# A nanobody against a DUF995 protein

The starting design is a 120-residue nanobody that sets all three CDR loops, and part of its framework, against a DUF995 domain-containing protein from Burkholderiaceae. Every structure and reported effect comes from computation, not measurement.

Target: MIGVLLLAGAALAQTSPANKPIESTHRAGPNGLEGWIESYPFEDGQSYPTTLVIAQGRYVIRRIKGDPFVWRWMFWENGKQVAYQTGSLHFNLWCVLVDIPSGRELAHHDCYRELADDAPAWVKSLQDAR

Starting design: QVQLQESGGGLVQAGGSLRLSCAASGSISSFLEVGWYRQAPGKQRELVAHSVVGRPPNYADSVKGRFTISRDNAKNTVYLQMNSLKPEDTAVYYCNAHKVNPDADVYEYWGQGTQVTVSS

Co-folded model of the target and the binder:
């Protein structure tokens, strides 16, 4: 009851959303899809790319959080899938493939080291994206 | 335009300490990732320490427990505290940093390097 006026959360930094994210350029995809990156502020006062957003029509249908960041990304398989890079540029860069309808991870691949000639096509394409 | 400048290198006896500084000049005060690399003559450049915003720092096994990376974001400066130095730590030390824009474009910067020489 009293907790209803709780604005307790409202007076603290945990009121959500505390800040609007900075959006990358939105990129159109097949079948009315679009995607963009959201950057959120960190303790140093700067915003960093942490979230890949996929929308169709007016609806956000996927929000994919990086670990901790999202870098290159692209639609794959005519918009059934999205591929993205995550991790650290120095040490642990991973390529991840996600099924858009289900949100499930379909595959991941080490993208920090030089790719083998027989690396999957989606990995090679992602490394050249952008 | 951002430039990185290392300082604090020099000659030190084994067991000694040095603190390296990497100052950024330019328009922005913070970096996504910063790191220290080193290169000894005839060897490949290797990562020594790195700091990623929002994460604990990471170190090469050969320096764990002896070296500490830290940041002073107000001064746009990254430090490498090097304790219990060994002759094997002799190298040119380079500062490296990355910045990112809202489109997730990454900009990489390197310093010119500072020599550290550890005598036995």
């Amino acid at each position: 009851m009293i907790g209803v006026l709780l604005l307790a959360g409202a007076a603290l930094a945990q009121t959500s959303p505390a800040n609007k994210p900075i959006e990358s350029t939105h990129r159109a995809g097949p079948n009315g899809l679009e995607g963009w990156i959201e950057s959120y502020p960190f303790e140093d006062g700067q915003s960093y790319p942490t979230t890949l957003v996929i929308a169709q029509g007016r609806y956000v249908i996927r929000r994919i959080k990086g670990d901790p960041f999202v870098w290159r990304w692209m639609f794959w398989e005519n918009g059934k899938q999205v591929a993205y890079q995550t991790g650290s540029l120095h040490f642990n860069l991973w390529c991840v493939l996600v099924d858009i309808p289900s949100g499930r991870e379909l595959a991941h691949h080490d993208c920090y080291r030089e790719l083998a000639d027989d690396a999957p096509a989606w990995v090679k394409s992602l490394q050249d994206a952008r | 335009q951002v430039q990185l400048q290392e300082s604090g290198g020099g000659l030190v006896q084994a067991g000694g300490s040095l603190r390296l500084s990497c100052a950024a000049s330019g328009s922005i005060s913070s970096f996504l990732e910063v790191g220290w690399y080193r290169q000894a003559p005839g060897k490949q450049r290797e990562l020594v320490a790195h700091s990623v915003v929002g994460r604990p720092p990471n170190y090469a096994d050969s320096v764990k427990g002896r070296f500490t990376i830290s940041r002073d974001n107000a001064k746009n400066t990254v430090y490498l505290q090097m304790n219990s130095l060994k002759p094997e730590d002799t190298a040119v030390y380079y500062c490296n940093a990355h910045k990112v824009n809202p489109d997730a474009d990454v900009y990489e910067y390197w310093g010119q390097g500072t020599q550290v020489t550890v005598s036995s």

Numbering is sequential along each chain, not by an antibody scheme. Binder Leu32, Val52, Val53, Val100, Ala104 and Val106 cover a hydrophobic patch that includes target Tyr48, Pro49, Phe69 and Trp71. Binder Glu33, Tyr37, His50, Asn96 and His98 surround target His90. Each mutation is made in the binder and compared with the working design, the best so far.

## The hydrophobic patch

Q: How does predicted binding shift, if at all, with Val106 to Met?

A: It shifts downward. Val106 in CDR3 rests against target Trp71 and Leu89. Methionine is also hydrophobic, but longer and more flexible. This design cannot be placed reliably on the target, so the cause is unclear, and the starting design stays.

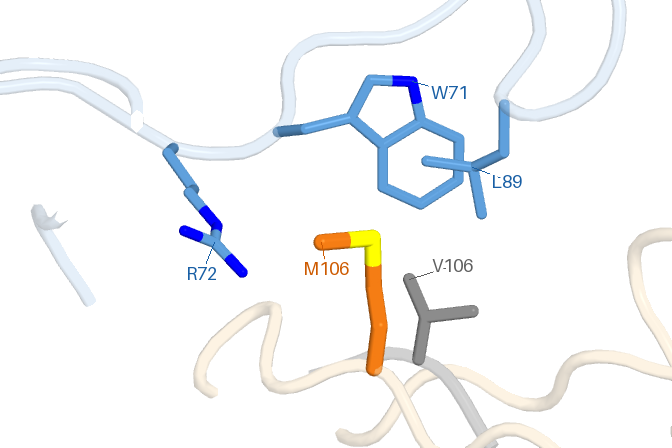
Val106 to Met near target Trp71 and Leu89, with the old side chain gray, the new one orange and target residues blue. Only one of the repeated predictions is pictured each time, with dashes for its possible hydrogen bonds; the description keeps to bonds found in a majority of the models.

Q: Characterise the predicted outcome of Ser29 to Gly, Leu32 to Arg and Val53 to Tyr.

A: Binding is predicted to be greatly impaired. Ser29 only grazes target Gln46, but Leu32 lies against target Tyr48, Phe69 and Trp71, and Val53 against Phe42, Tyr48 and Phe69. Charge or bulk among these rings could be costly, though without a dependable modelled complex no single mutation can be blamed.

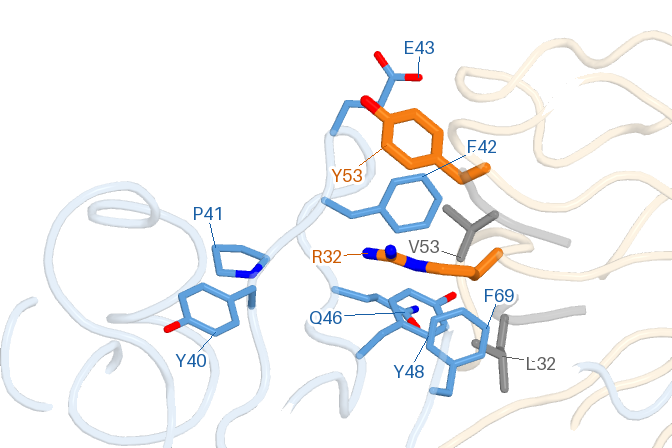
Leu32 to Arg and Val53 to Tyr near target Phe42, Tyr48 and Phe69.

Q: Determine whether predicted binding rises after Ser30 to Met, Val34 to Ala and Val100 to Ile.

A: No, it falls steeply. Ser30 brushes target Gln46 and Tyr48, Val34 has no lasting contact, and Val100 sits on target Tyr48, Pro49 and Trp71. Crowding at position 100 or a loosened nanobody core at 34 is conceivable, but the new arrangement is too uncertain to tell.

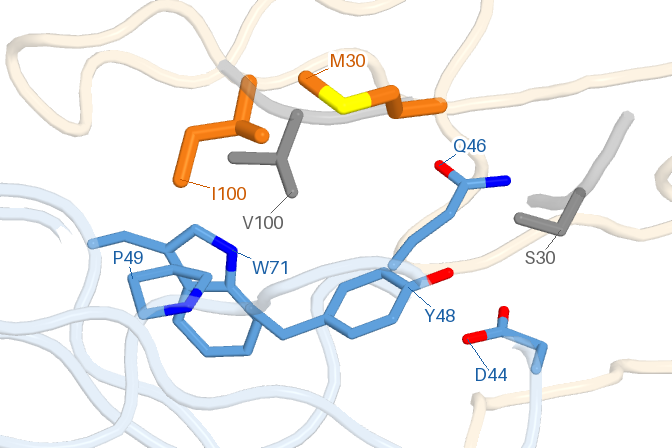
Val100 to Ile and Ser30 to Met near target Gln46, Tyr48, Pro49 and Trp71.

Q: Which way does Ala104 to Val move predicted binding?

A: It moves upward. Alanine in CDR3 touches target Pro49 and Trp71. Valine keeps both and also reaches target Ile37, probably filling spare hydrophobic space. Binder Glu33 loses its hydrogen bond to target His90, and binder Asp103 its packing against target Ser24, yet this becomes the working design.

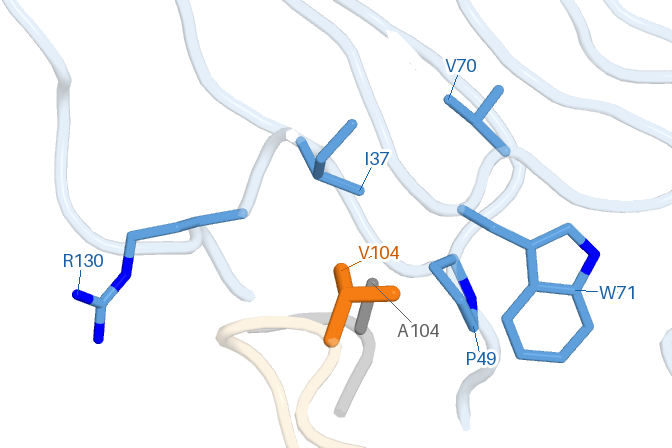
Ala104 to Val near target Ile37, Pro49 and Trp71.

Q: Characterise the modelled effect of Leu32 to Ile.

A: Predicted binding improves, and Ile32 is carried forward. Both residues contact target Tyr48, Phe69 and Trp71, while binder Val53 loses touch with Phe69. The contacts do not explain the gain, though isoleucine's branching may fit the rings better.

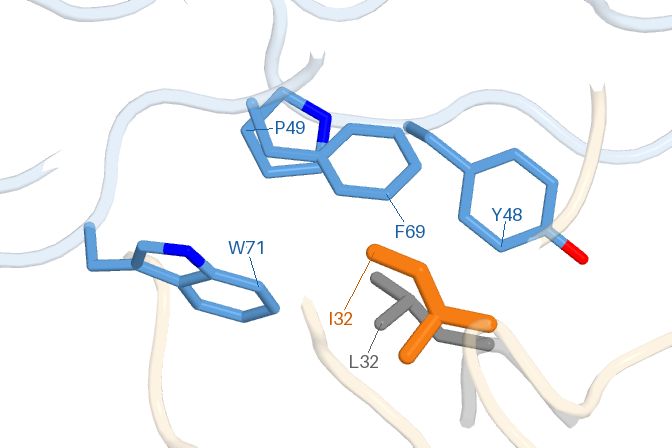
Leu32 to Ile near target Tyr48, Phe69 and Trp71.

Q: Does predicted binding rise after Val106 to Leu?

A: No, it stays about flat, so valine remains. Leucine meets the same target Trp71 and Leu89, and a backbone hydrogen bond from binder Ser29 to target Tyr48 disappears. Extra size alone seems not to explain the methionine result, although that came in a different background.

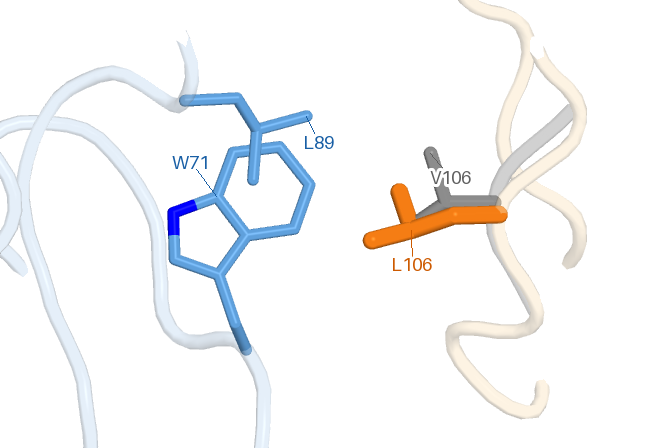
Val106 to Leu near target Trp71 and Leu89.

## The rim and the CDR3 tip

Q: How does predicted binding shift with Ser30 to Arg, Val34 to Met and Arg55 to Val?

A: It shifts upward, and all three join the working design. Where serine merely skims the target, Arg30 lies against target Asp44 and makes a backbone hydrogen bond to Gln46. Met34 gives up valine's faint contact with target His90. Val55 keeps target Pro68 but loses the salt bridge to Asp67.

Binder His50 and Asn73 also gain contacts with target Phe91 and Asp44, respectively, while binder Ser29 loses its backbone bond to Tyr48. A positive charge plausibly suits this acidic rim, but the credit belongs to the group.

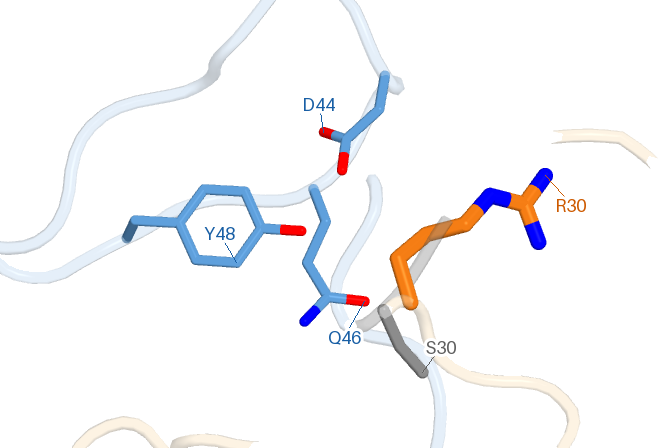
Ser30 to Arg near target Asp44, Gln46 and Tyr48, with the old binder laid onto the new pose.

Q: Characterise the predicted outcome of Val104 to Leu.

A: Predicted binding is impaired. Leucine still touches target Ile37, Pro49 and Trp71, but target His90 loses its packing with binder Glu33 and Tyr37 and its hydrogen bond with binder Asn96. The longer side chain may nudge the nanobody out of position.

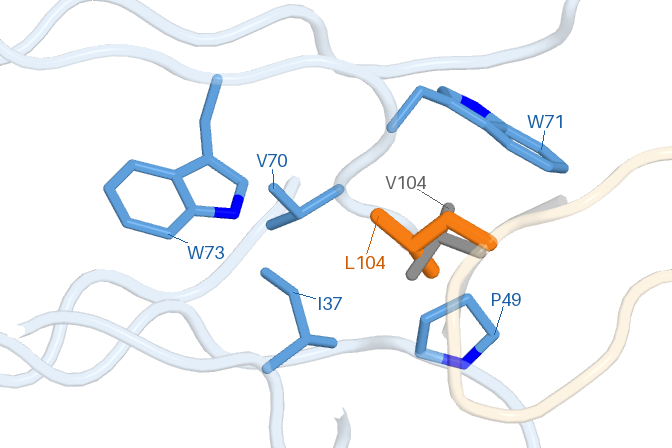
Val104 to Leu near target Ile37, Pro49 and Trp71.

Q: Determine whether predicted binding rises after Ser29 to Thr.

A: No, it stays roughly level, and serine is kept. Either residue only grazes target Gln46, so the added methyl group apparently has little to pack against.

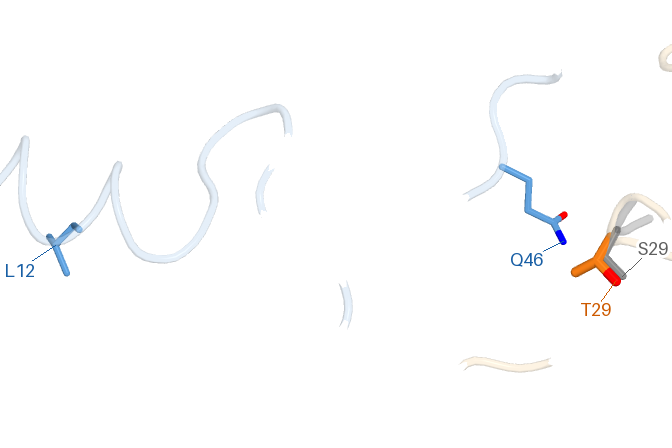
Ser29 to Thr near target Leu12 and Gln46.

Q: What shift is expected from Val104 to Gly?

A: Predicted binding drops sharply. Glycine loses target Ile37, Pro49 and Trp71. Farther away, binder Arg30 and Gly54 lose their backbone bonds to target Gln46 and Glu43, and binder Asn73 leaves Asp44. Glycine and alanine seem to underfill a site that leucine overfills.

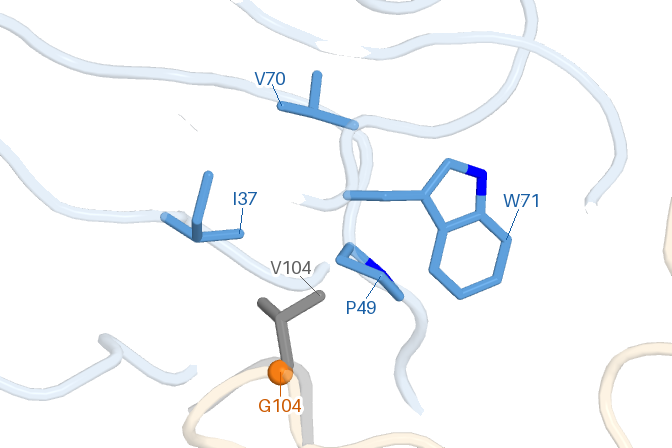
Val104 to Gly near target Ile37, Pro49 and Trp71.

Q: Characterise the modelled effect of Ser29 to Arg, Arg30 to Lys and Gly54 to Ala.

A: Predicted binding is impaired. Arg29 makes no lasting contact. Lys30 touches target Asp44 and Gln46 but lacks the backbone bond to Gln46, and Ala54 trades the backbone bond to target Glu43 for packing against Phe42. These lost bonds may matter, though no mutation is isolated.

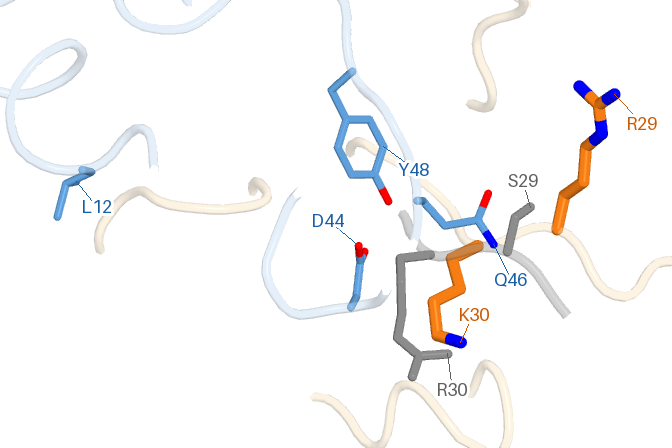
Arg30 to Lys and Ser29 to Arg near target Asp44, Gln46 and Tyr48.

## The aromatic rings and the His90 loop

Q: Does predicted binding rise after Phe31 to Leu, Ile32 to Gly and Val100 to Tyr?

A: No, it falls a long way. Position 31 skims target Tyr48 either way. Gly32 loses target Phe69 and Trp71 and scarcely reaches Tyr48, while Tyr100 swaps target Pro49 for Phe69. Binder Val53 gains target Glu43 and Phe69, but Arg30 loses its hold on the rim. The tyrosine probably cannot replace isoleucine's packing, although the effects are inseparable.

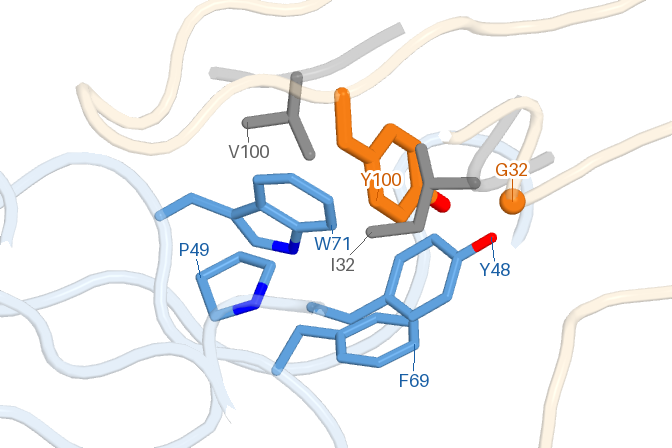
Val100 to Tyr and Ile32 to Gly near target Tyr48, Pro49, Phe69 and Trp71.

Q: How does predicted binding shift, if at all, with Glu33 to Asp?

A: It hardly shifts, and glutamate stays. Glu33 hydrogen-bonds to target Ser88 and the Leu89 backbone, and lies against Leu89 and His90. The shorter aspartate contacts only His90, but hydrogen-bonds to it, which may compensate.

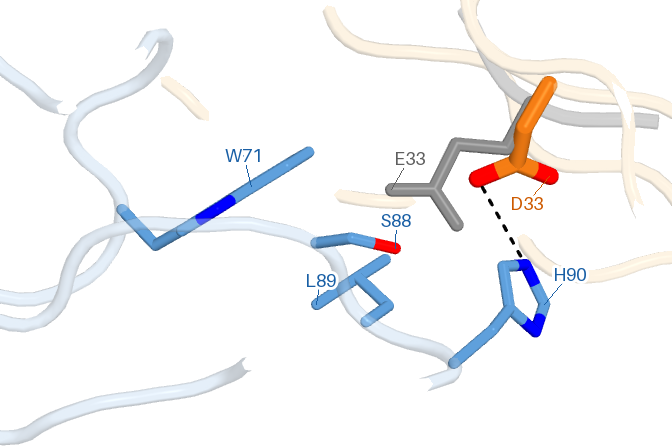
Glu33 to Asp near target Ser88, Leu89 and His90.

Q: Characterise the predicted outcome of Val53 to Phe.

A: Binding is predicted to be severely impaired. Phenylalanine keeps target Phe42 and Tyr48, but binder Gly54 loses its backbone bond to target Glu43, and binder Asn73 parts from Asp44. The ring may push CDR2 away from the rim, which would also fit the earlier design containing Tyr53.

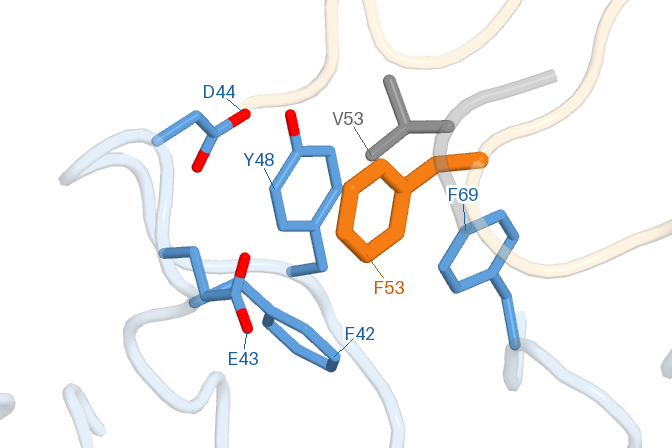
Val53 to Phe near target Phe42, Glu43, Asp44 and Tyr48.

Q: Determine whether predicted binding rises after Ser29 to Gln.

A: No, it stays about the same, so Ser29 remains. Glutamine also just brushes target Gln46. Binder Glu33 loses its packing on target His90, and binder Gly54 its bond to Glu43, so that bond alone is unlikely to explain the Phe53 result.

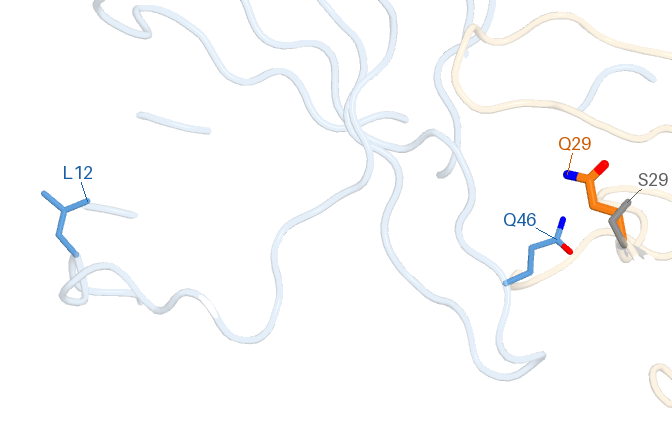
Ser29 to Gln near target Leu12 and Gln46.

Q: Which way does Tyr59 to Leu move predicted binding?

A: It scarcely moves, and the mutation is not kept. Tyr59 in CDR2 only skims target Phe91 and leucine makes no lasting contact, so there seems little to lose.

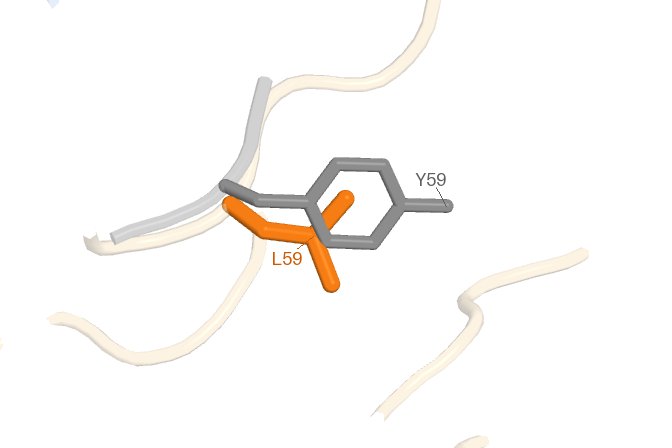
Tyr59 to Leu, with no target residue close enough to be drawn.

Q: Characterise the modelled effect of Asn96 to Tyr.

A: Predicted binding is essentially unchanged, and asparagine stays. Tyrosine packs against target His90 instead of hydrogen-bonding to it, and binder Glu108 supplies a new bond to His90. Binder Glu33 loses its bond to the target Leu89 backbone, and binder His50 its packing on His90. Gains and losses appear to cancel.

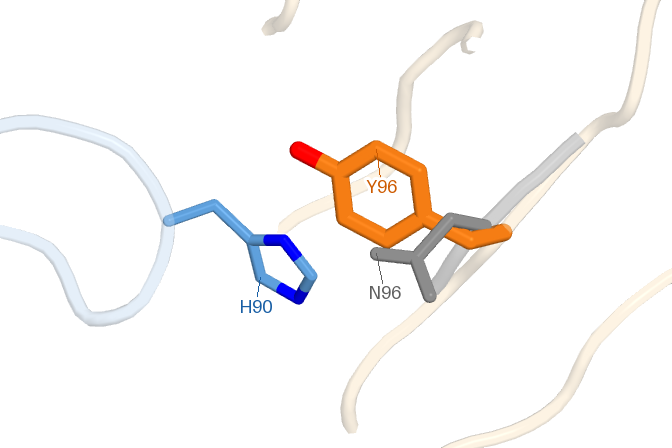
Asn96 to Tyr near target His90.

## What this target wants

The best design carries Ser30 to Arg, Leu32 to Ile, Val34 to Met, Arg55 to Val and Ala104 to Val. Its modelled interface is confident, and it is predicted to bind far better than the start.

Final design: QVQLQESGGGLVQAGGSLRLSCAASGSISRFIEMGWYRQAPGKQRELVAHSVVGVPPNYADSVKGRFTISRDNAKNTVYLQMNSLKPEDTAVYYCNAHKVNPDVDVYEYWGQGTQVTVSS

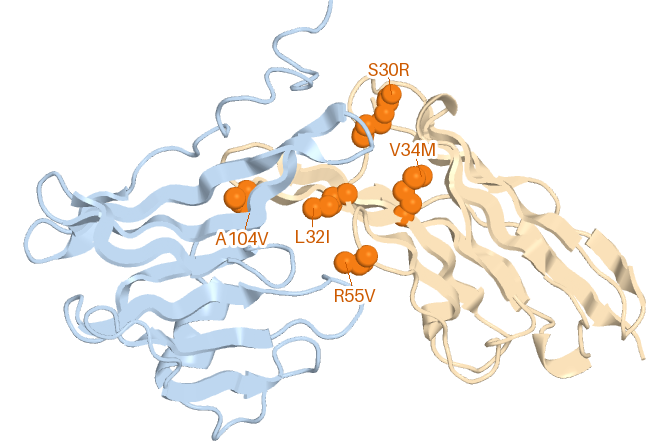
The whole final complex, with the target pale blue, the binder pale orange and side chains that differ from the start as orange spheres.

The predictions favor compact, branched hydrophobic side chains on the target's aromatic patch: binder Ile32 against Tyr48, Phe69 and Trp71, Val104 against Ile37, Pro49 and Trp71, and Val53 against Phe42 and Tyr48. Binder position 106 accepts valine or leucine. Val100 seems worth keeping, though it is only changed alongside other residues.

Around target His90, the predictions favor a polar network but tolerate rearrangement, including aspartate at binder position 33 or tyrosine at 96. At the acidic rim they favor binder Arg30, with evidence only in company with Met34 and Val55. Binder positions 29 and 59 offer little in the single mutations tried.

The predictions argue against glycine or leucine at binder position 104, phenylalanine at 53 and methionine at 106. Less certainly, they also discourage arginine or glycine at 32. On this patch, fit appears to count for more than added bulk.